Scientist: Which surface of the target does the antibody Fv cover?

Colleague: A mostly helical patch and an adjoining loop on 4'-demethylrebeccamycin synthase from Mycobacteriales. All structures and binding effects here are computed, not measured, and may be mistaken.

Scientist: I'm numbering each chain sequentially.

Target: MTAILLCATPLAGHVGPLTTLGADLRRHGYEVHLLTGSRFATSVDAAGLHHHSLSGAADFDERDPSTFVPHADRYTGLALSRYQVEQTFVRPIPDQAAAVERLVGDHHVDAVLTDGTFAGALPLLSVPAHRRPPVLGVGVMPLVLVYDRSMTTAVCIGGNDVSWVEPAALA

Starting design: VH: QVQLQQSGTELMRPGASVKISCKAFGYTFTGYDMNWMKQRPGQGLDWIGYIYPGKGVITNNRKFKGKATLTVDRSSSTAYMELSSLTSEDSAVYYCARLGLFLTGLDYWGQGTLVTVSA VL: DIVLTQSPTYLAVSLGQRATISCRASESLYNPLYNYLHWYQQKPGQPPKLLIYRASNLQSGIPARFSGSGSRTDFTLTINPVETDDVATYYCQQTVTELYTFGSGTKLEIK

Structure prediction before any mutation:
Amino acid sequence: MTAILLCATPLAGHVGPLTTLGADLRRHGYEVHLLTGSRFATSVDAAGLHHHSLSGAADFDERDPSTFVPHADRYTGLALSRYQVEQTFVRPIPDQAAAVERLVGDHHVDAVLTDGTFAGALPLLSVPAHRRPPVLGVGVMPLVLVYDRSMTTAVCIGGNDVSWVEPAALA
Amino acid sequence: QVQLQQSGTELMRPGASVKISCKAFGYTFTGYDMNWMKQRPGQGLDWIGYIYPGKGVITNNRKFKGKATLTVDRSSSTAYMELSSLTSEDSAVYYCARLGLFLTGLDYWGQGTLVTVSA
Amino acid sequence: DIVLTQSPTYLAVSLGQRATISCRASESLYNPLYNYLHWYQQKPGQPPKLLIYRASNLQSGIPARFSGSGSRTDFTLTINPVETDDVATYYCQQTVTELYTFGSGTKLEIK
């Protein structure tokens, strides 16, 4: 049985598409795990997937700004935008990475499919290729979000077809 | 409980070959790199190389290319290192050690195998 | 090759005091989230024992008086307080590249 780990930032617009992808993979005979926020447990379980909760800074609720942007009132303009991006997509990375390592170790994961904004899967790329699962990006737009300066093969969901993007270094 | 058990002391003559074993217990042998290190008396540690038993992938320190040959027997969960054309420079304690899954260090070590090469 | 330079080579510390051991790398050990620098303790006649992995993470079963810090090229192992059981040689080691290397070692003694 091939095991797939899907990783999604706990935002409804990211979890929804990855849950749909996961359900399709499950129908094709894959064992599917979805790592995301705890508030999505019921909907992910209902899709027949194995839900795993993020913890700490990574397990925020977008409906309650105090769970991830408690000091937003201190900022305006571009500074506010920067604060929001940092708290939503950067601050969670260590907790995301710890969860990915645990799940890959616990479940003999054969591939990791990660939401483009979920950078916590990228530290796996430091592991030699012979002993890690491939890491594939999944986006609702034709963009690959890279936390580090390297990219791996990406899967783009949007438009007509899924496509692969060669790894590239970020400056 | 993870344990690595190495073969015993080897007393060898120059020009001979020796094969050291490292038997793994308590974990999935094919899932981790097995590393080998050399330590001469009173000296530091030299990394020889590793073998990944799951796919047979080998990476050697170029200092030991042609000297050390790494193999595994998956059915017995045993890693081997063969040292060829022994000289007195090969007299040392040799260790096997497992590398943690996410490059988290050499987390379990064998007890060491003393190889003495004398004329 | 990445060279790891440890200092001091020998360290004598009074029982109950703080010992500080330095490891400097010839290249950054950071990639992309972690520093791949590990610390080991080796007592005479024994194999090395992992203390700290990825610069600052305490290995299971290691006393909390051991800690690691540092980033990129400069790393420190701290033992506080030093106990008699800590008399040993300490090595740093890197796994950021596929040619793993060790530091030359620091021998700790009690004054």
């Amino acid at each position: 049985m091939t095991a797939i780990l899907l990783c999604a930032t706990p935002l409804a617009g990211h979890v929804g598409p990855l849950t749909t992808l996961g359900a399709d993979l499950r129908r094709h005979g894959y064992e599917v795990h979805l790592l995301t926020g705890s508030r999505f447990a019921t909907s992910v379980d209902a899709a027949g997937l194995h839900h795993h909760s993020l913890s700490g800074a990574a397990d925020f609720d977008e409906r309650d700004p105090s769970t991830f942007v408690p000091h937003a009132d201190r900022y305006t303009g571009l500074a506010l935008s920067r604060y929001q991006v940092e708290q939503t997509f950067v601050r969670p990375i260590p907790d995301q990475a710890a969860a990915v390592e645990r799940l890959v170790g616990d479940h003999h994961v054969d591939a990791v499919l990660t939401d483009g904004t979920f950078a916590g899967a990228l530290p796996l790329l430091s592991v030699p290729a012979h002993r890690r699962p491939p890491v594939l990006g999944v986006g609702v737009m034709p963009l690959v979000l890279v936390y580090d300066r390297s990219m791996t093969t990406a899967v783009c969901i949007g438009g007509n077809d899924v496509s692969w993007v060669e790894p590239a270094a970020l400056a | 409980q993870v344990q690595l058990q190495q073969s015993g002391t080897e007393l060898m003559r120059p020009g001979a070959s020796v094969k050291i074993s490292c038997k793994a217990f308590g974990y999935t042998f094919t899932g981790y790199d097995m590393n080998w290190m050399k330590q001469r008396p009173g000296q530091g540690l030299d990394w020889i190389g590793y073998i990944y038993p799951g796919k047979g992938v080998i990476t050697n320190n170029r200092k030991f290319k042609g000297k050390a040959t790494l193999t595994v027997d998956r059915s017995s969960s045993t890693a081997y290192m063969e040292l060829s054309s022994l000289t007195s420079e090969d007299s040392a304690v040799y260790y096997c050690a497992r590398l943690g899954l996410f490059l988290t260090g050499l987390d379990y070590w064998g007890q060491g195998t003393l190889v003495t090469v004398s004329a | 090759d990445i060279v790891l330079t440890q200092s001091p080579t020998y360290l004598a510390v009074s029982l109950g005091q703080r010992a500080t051991i330095s490891c400097r790398a010839s290249e950054s050990l950071y990639n992309p989230l972690y520093n791949y620098l590990h610390w080991y303790q080796q007592k005479p006649g024994q194999p090395p024992k992992l203390l700290i992995y990825r610069a600052s993470n305490l290995q299971s079963g290691i006393p909390a008086r051991f800690s690691g810090s540092g980033s990129r090229t400069d790393f420190t192992l701290t033992i506080n307080p030093v106990e008699t059981d800590d008399v040993a040689t300490y090595y740093c080691q890197q796994t950021v590249t596929e040619l793993y290397t060790f530091g030359s070692g620091t021998k700790l003694e009690i004054k």

Is predicted binding impaired by heavy Y52V with light Y30Q and L33G?

Colleague: Yes, severely. Heavy Tyr52 rests against the target's His130 and Arg131, and light Leu33 against its Ile93 and Pro123; light Tyr30 makes no lasting contact. The variant cannot be placed reliably, perhaps because both contacting side chains shrink.

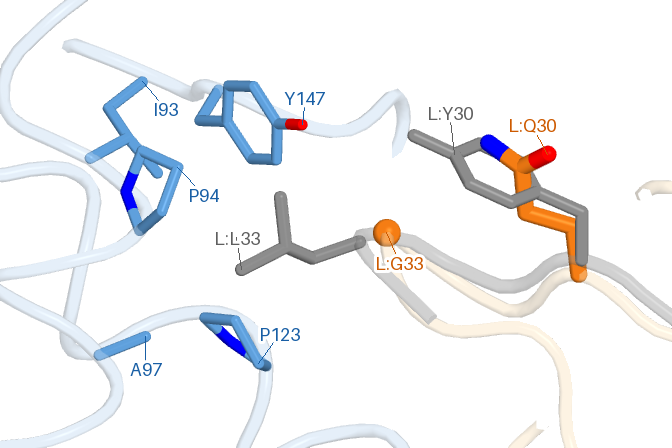
Light L33G and Y30Q overlaid on the earlier pose near target Ile93 and Pro123, with old side chains gray, new ones orange and target residues blue. Here and below, any dashes link polar atoms that lie close in one sampled model; the text counts only contacts that most of the models share.

Scientist: If heavy L101Y and light L33M were the only differences from the running best, would predicted binding remain the same?

Colleague: No, it would decrease. Heavy Tyr101 keeps the backbone hydrogen bond to target Arg131 and also reaches Val104 and Val127. Light Met33 keeps leucine's partners, but light Pro32 leaves target Pro123. These contacts don't clearly explain the drop.

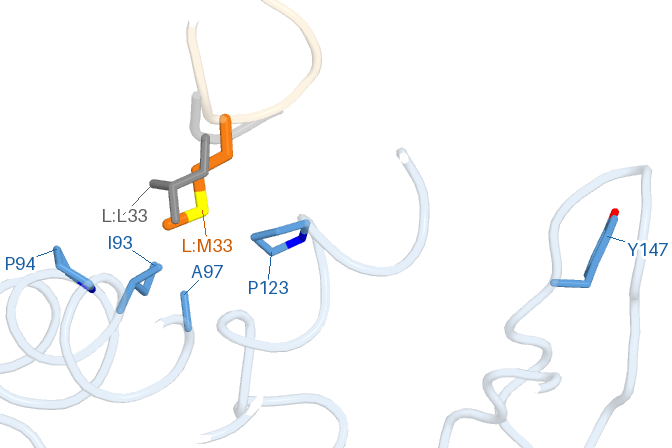
Light L33M beside target Ile93 and Pro123.

Scientist: Would the variant with heavy D33N and light R54Y bind better or worse than the running best?

Colleague: Far worse, by prediction, and its position is uncertain. Heavy Asp33 forms a salt bridge with target Arg131, and light Arg54 with target Glu101. Neutral replacements cannot supply these charge pairs, a plausible cause.

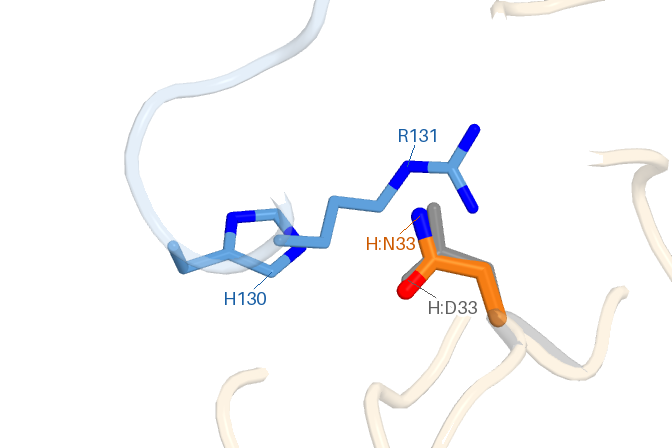
Heavy D33N overlaid on the earlier pose near target His130 and Arg131.

Scientist: Could you tell me whether heavy Y52A, V57Y and L99W are likely to hurt the interaction?

Colleague: Yes, they likely hurt it badly, leaving no trustworthy placement. Alanine removes the ring against target His130 and Arg131. Larger residues may also crowd that loop, where heavy Val57 meets His130 and heavy Leu99 grazes Arg131.

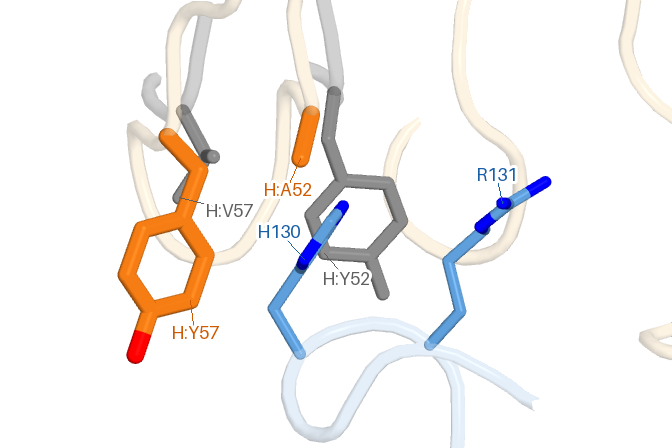
Heavy Y52A and V57Y beside target His130 and Arg131.

Scientist: Are heavy Y52F and G100E with light P32H likely to strengthen binding?

Colleague: Yes, likely, and this becomes the running best. Heavy Phe52 retains tyrosine's contacts, suggesting the hydroxyl is dispensable, and heavy Glu100 keeps the backbone bond to target Arg131. Light His32 extends from target Pro123 to Leu122, Leu125 and Ser126, while light Asn31 gains a hydrogen bond to Ser126. Wider coverage may help, though no edit is isolated.

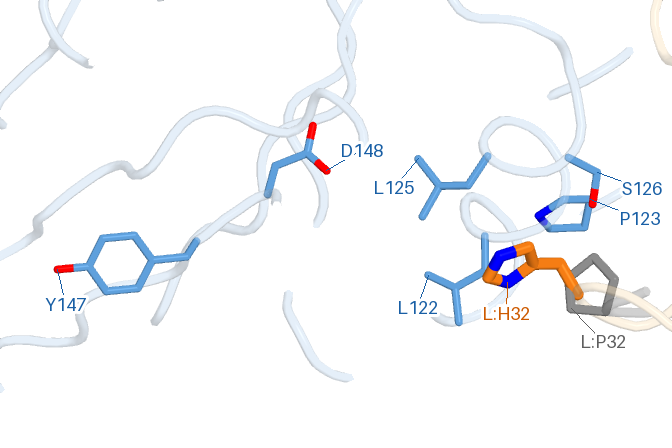
Light P32H beside target Leu122, Pro123, Leu125 and Ser126.

Scientist: Is predicted binding impaired by heavy G31D, L103M and D107N?

Colleague: Not at all; it's enhanced, so these edits carry forward too. Heavy Met103 lies against target Val127 and Pro128, as leucine does. Neither other position holds a contact before or after, and light His32 slips off target Ser126. The contacts leave this gain unexplained.

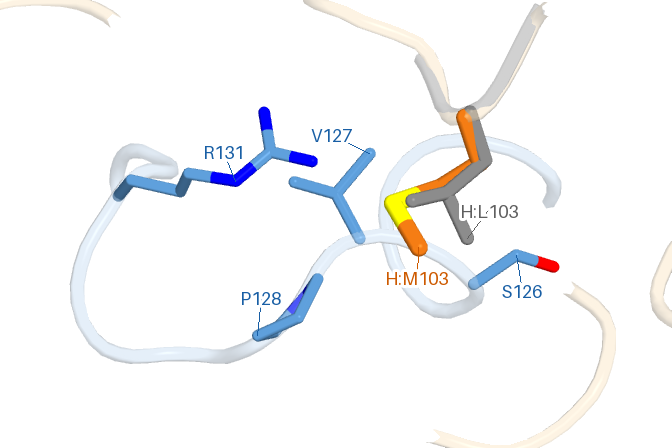
Heavy L103M beside target Val127 and Pro128.

Scientist: With only heavy Y50T and M103Y changed, would predicted binding remain the same?

Colleague: No, it would fall sharply, with no dependable placement. Threonine removes the ring against target His130, and a rigid tyrosine may fit Val127 and Pro128 less well than flexible methionine.

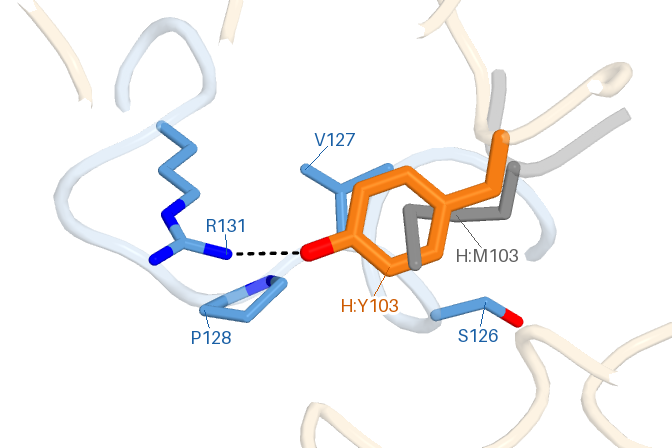
Heavy M103Y beside target Val127 and Pro128.

Scientist: Would the variant with heavy E100G, F102E and light H32N bind better or worse than the running best?

Colleague: Much worse, the prediction says. Heavy Phe102 covers target Glu101, Val104, Gly105 and Leu124. Glutamate loses Val104 and Gly105 and brings negative charge near Glu101, probably causing repulsion. Light Asn32 loses target Leu125 but hydrogen-bonds to Ser126. Heavy position 100 only brushes Arg131 either way.

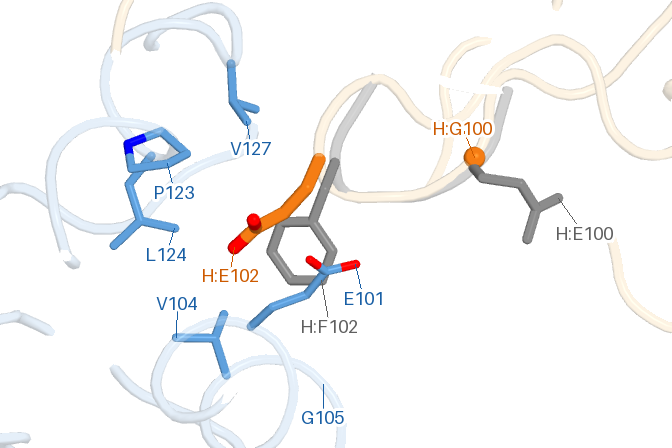
Heavy F102E and E100G near target Glu101, Val104 and Leu124.

Scientist: Are heavy D33E and Y50E with light L33V likely to hurt the interaction?

Colleague: Yes, greatly, and the predicted arrangement is unreliable. Heavy Glu33 keeps the charge, but its extra length may misalign it with target His130 and Arg131. Heavy Glu50 removes a ring from His130, and light Val33 offers Ile93 and Pro123 a shorter side chain.

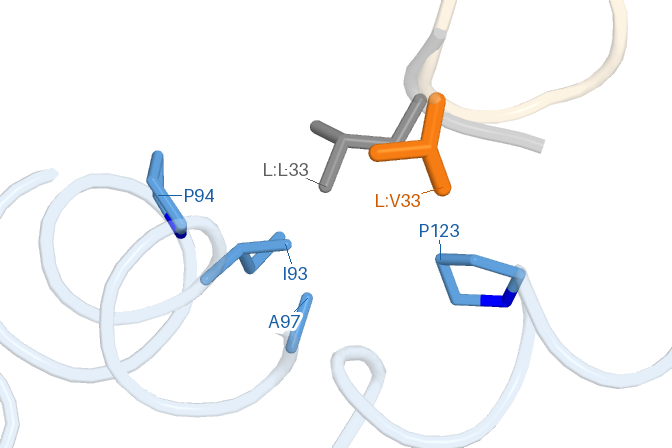
Light L33V overlaid on the earlier pose near target Ile93 and Pro123.

Scientist: Are heavy L99D and F102L with light L33V likely to strengthen binding?

Colleague: No, they probably weaken it greatly. Heavy Asp99 turns a glancing contact with target Arg131 into a salt bridge, and light Val33 keeps leucine's partners. But heavy Leu102 retains only target Glu101. Uncovering hydrophobic Val104 and Leu124 may outweigh the new charge pair.

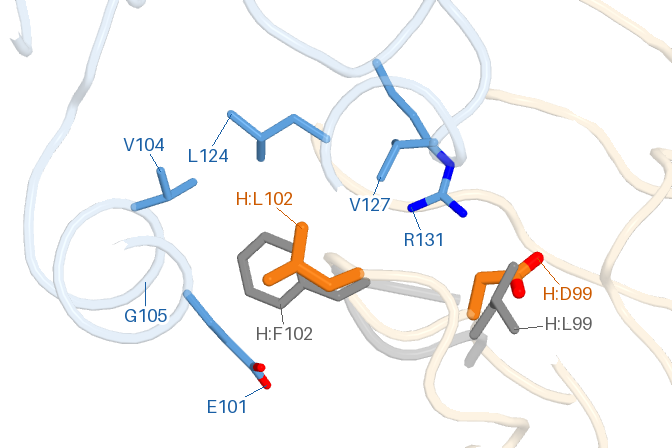
Heavy F102L and L99D near target Glu101, Val104, Leu124 and Arg131.

Scientist: Is predicted binding impaired by heavy K55N, L99D and F102R?

Colleague: Yes, drastically, with no clear docking position. In the running best, heavy Lys55 hydrogen-bonds to the target's His130 backbone, which shorter asparagine may not reach. Heavy Asp99 and Arg102 could in principle pair with target Arg131 and Glu101, but arginine is a poor match for Val104 and Leu124.

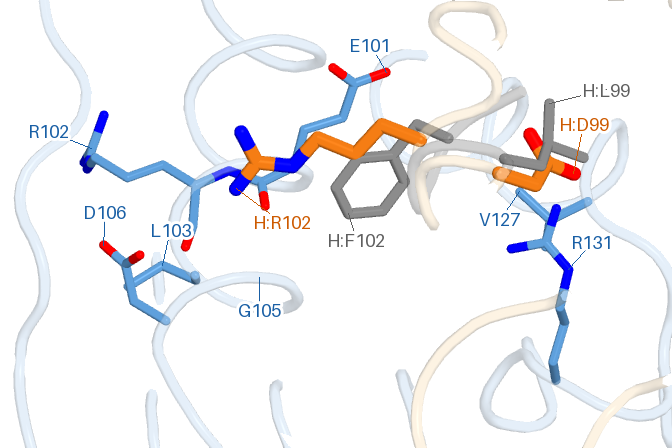
Heavy F102R and L99D overlaid on the earlier pose near target Glu101, Gly105 and Arg131.

Scientist: With only heavy K55Q and light Y34K and Y36H changed, would predicted binding remain the same?

Colleague: No, it would drop steeply, and the new contacts are uncertain. Light Tyr34 leans on target Pro123, light Tyr36 hydrogen-bonds to Ser126, and heavy Lys55 holds the His130 backbone. The replacements may lack the shape or reach for these roles.

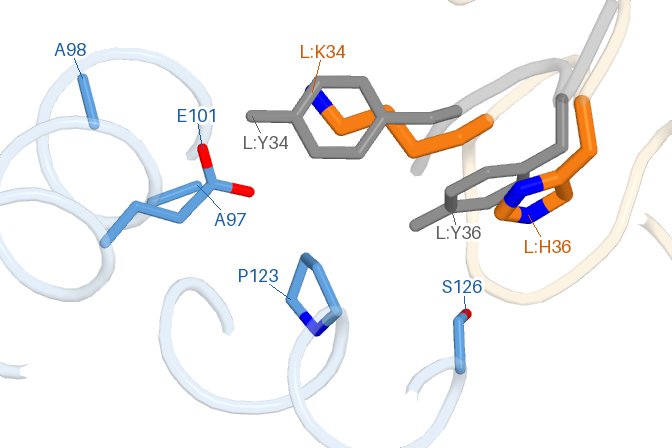
Light Y34K and Y36H overlaid on the earlier pose near target Pro123 and Ser126.

Scientist: Would the variant with heavy D33R, Y50F and light Y36P bind better or worse than the running best?

Colleague: It is modelled as far worse, without a settled orientation. Heavy Arg33 would face target Arg131 with like charge, and proline cannot replace light Tyr36's hydrogen bond to Ser126. Heavy Phe50 preserves the ring at His130, but can't be judged separately.

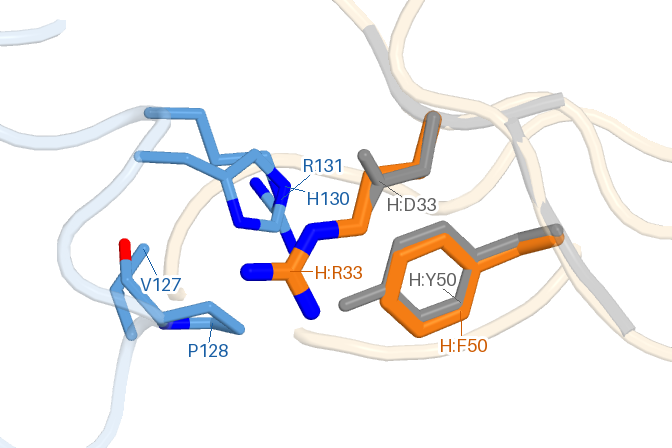
Heavy D33R and Y50F overlaid on the earlier pose near target His130 and Arg131.

Scientist: Could you say whether heavy Y50L and F102L are likely to hurt the interaction?

Colleague: Yes, they likely hurt it a great deal. Heavy Leu50 lets go of target His130, and heavy Leu102 again keeps only Glu101. Hydrophobicity alone seems insufficient without the breadth of an aromatic ring.

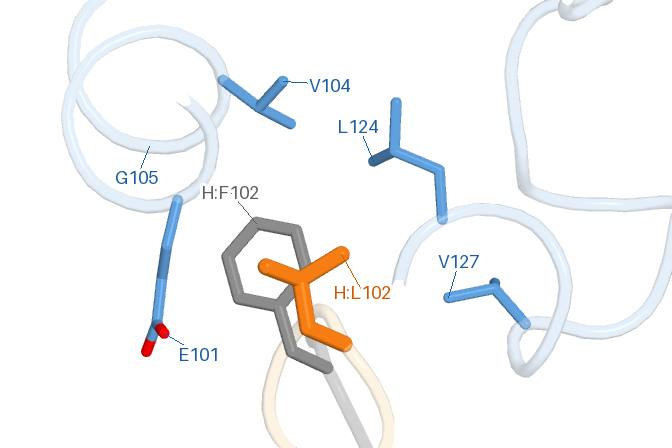
Heavy F102L beside target Glu101, Val104 and Leu124.

Scientist: Are heavy L101A with light H32F and R54H likely to strengthen binding?

Colleague: No, they probably weaken it. Light Phe32 adds target Pro123 and Ser126 to histidine's contacts. However, heavy Ala101 loses the backbone bond to target Arg131, and light His54 loses the salt bridge to target Glu101. Light Tyr34 gains a hydrogen bond to Glu101, apparently too little compensation.

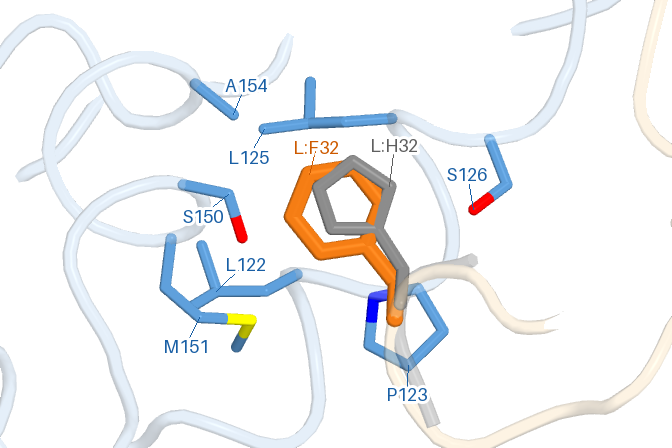
Light H32F near target Leu122, Pro123, Leu125 and Ser126, with the old binder overlaid on the new pose.

Scientist: Is predicted binding impaired by light N31Q and L33I?

Colleague: No, it's enhanced, making this the running best. Light Gln31 keeps the hydrogen bond to target Ser126 and now also nestles against it. Light Ile33 retains Ile93 and Pro123, while light His32 gains hydrogen bonds to Ser126 and the Leu122 backbone. The loop may sit more snugly, though neither edit can be credited alone.

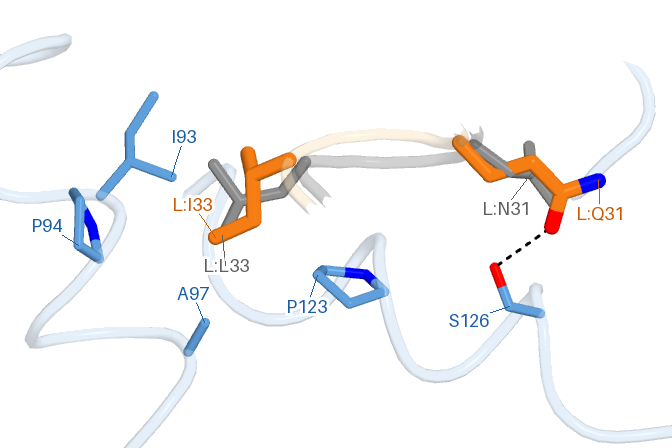
Light L33I and N31Q beside target Ile93, Pro123 and Ser126.

Scientist: Which design is best overall?

Colleague: That one, with heavy G31D, Y52F, G100E, L103M and D107N and light N31Q, P32H and L33I. It is predicted to bind far better than the start, with a confidently modelled interface.

Final design: VH: QVQLQQSGTELMRPGASVKISCKAFGYTFTDYDMNWMKQRPGQGLDWIGYIFPGKGVITNNRKFKGKATLTVDRSSSTAYMELSSLTSEDSAVYYCARLELFMTGLNYWGQGTLVTVSA VL: DIVLTQSPTYLAVSLGQRATISCRASESLYQHIYNYLHWYQQKPGQPPKLLIYRASNLQSGIPARFSGSGSRTDFTLTINPVETDDVATYYCQQTVTELYTFGSGTKLEIK

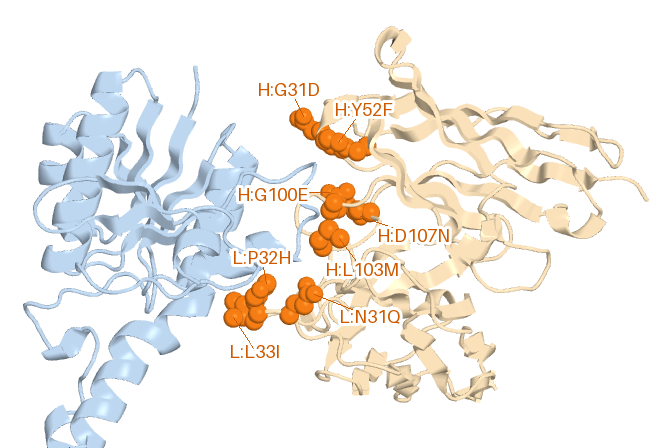
The final complex, with the target pale blue, the binder pale orange and changed side chains as orange spheres.

Scientist: What does this target want from a binder?

Colleague: Because edits come in groups, each preference is an inference. Around target His130 and Arg131, the predictions favor heavy Asp33, aromatic rings at heavy 50 and 52, Lys55 reaching the target backbone, and Leu101 bonding through its own. They favor heavy Phe102 over Val104 and Leu124, and flexible, hydrophobic Met103 against Val127 and Pro128.

On the light chain, they favor hydrogen bonding to target Ser126 from Gln31, His32 and Tyr36, Ile33 against Ile93 and Pro123, Tyr34 on Pro123, and positive Arg54 opposite Glu101. They argue against shrinking the contacting rings, putting charge at heavy 102, or sacrificing the starting salt bridges, even when new contacts appear elsewhere.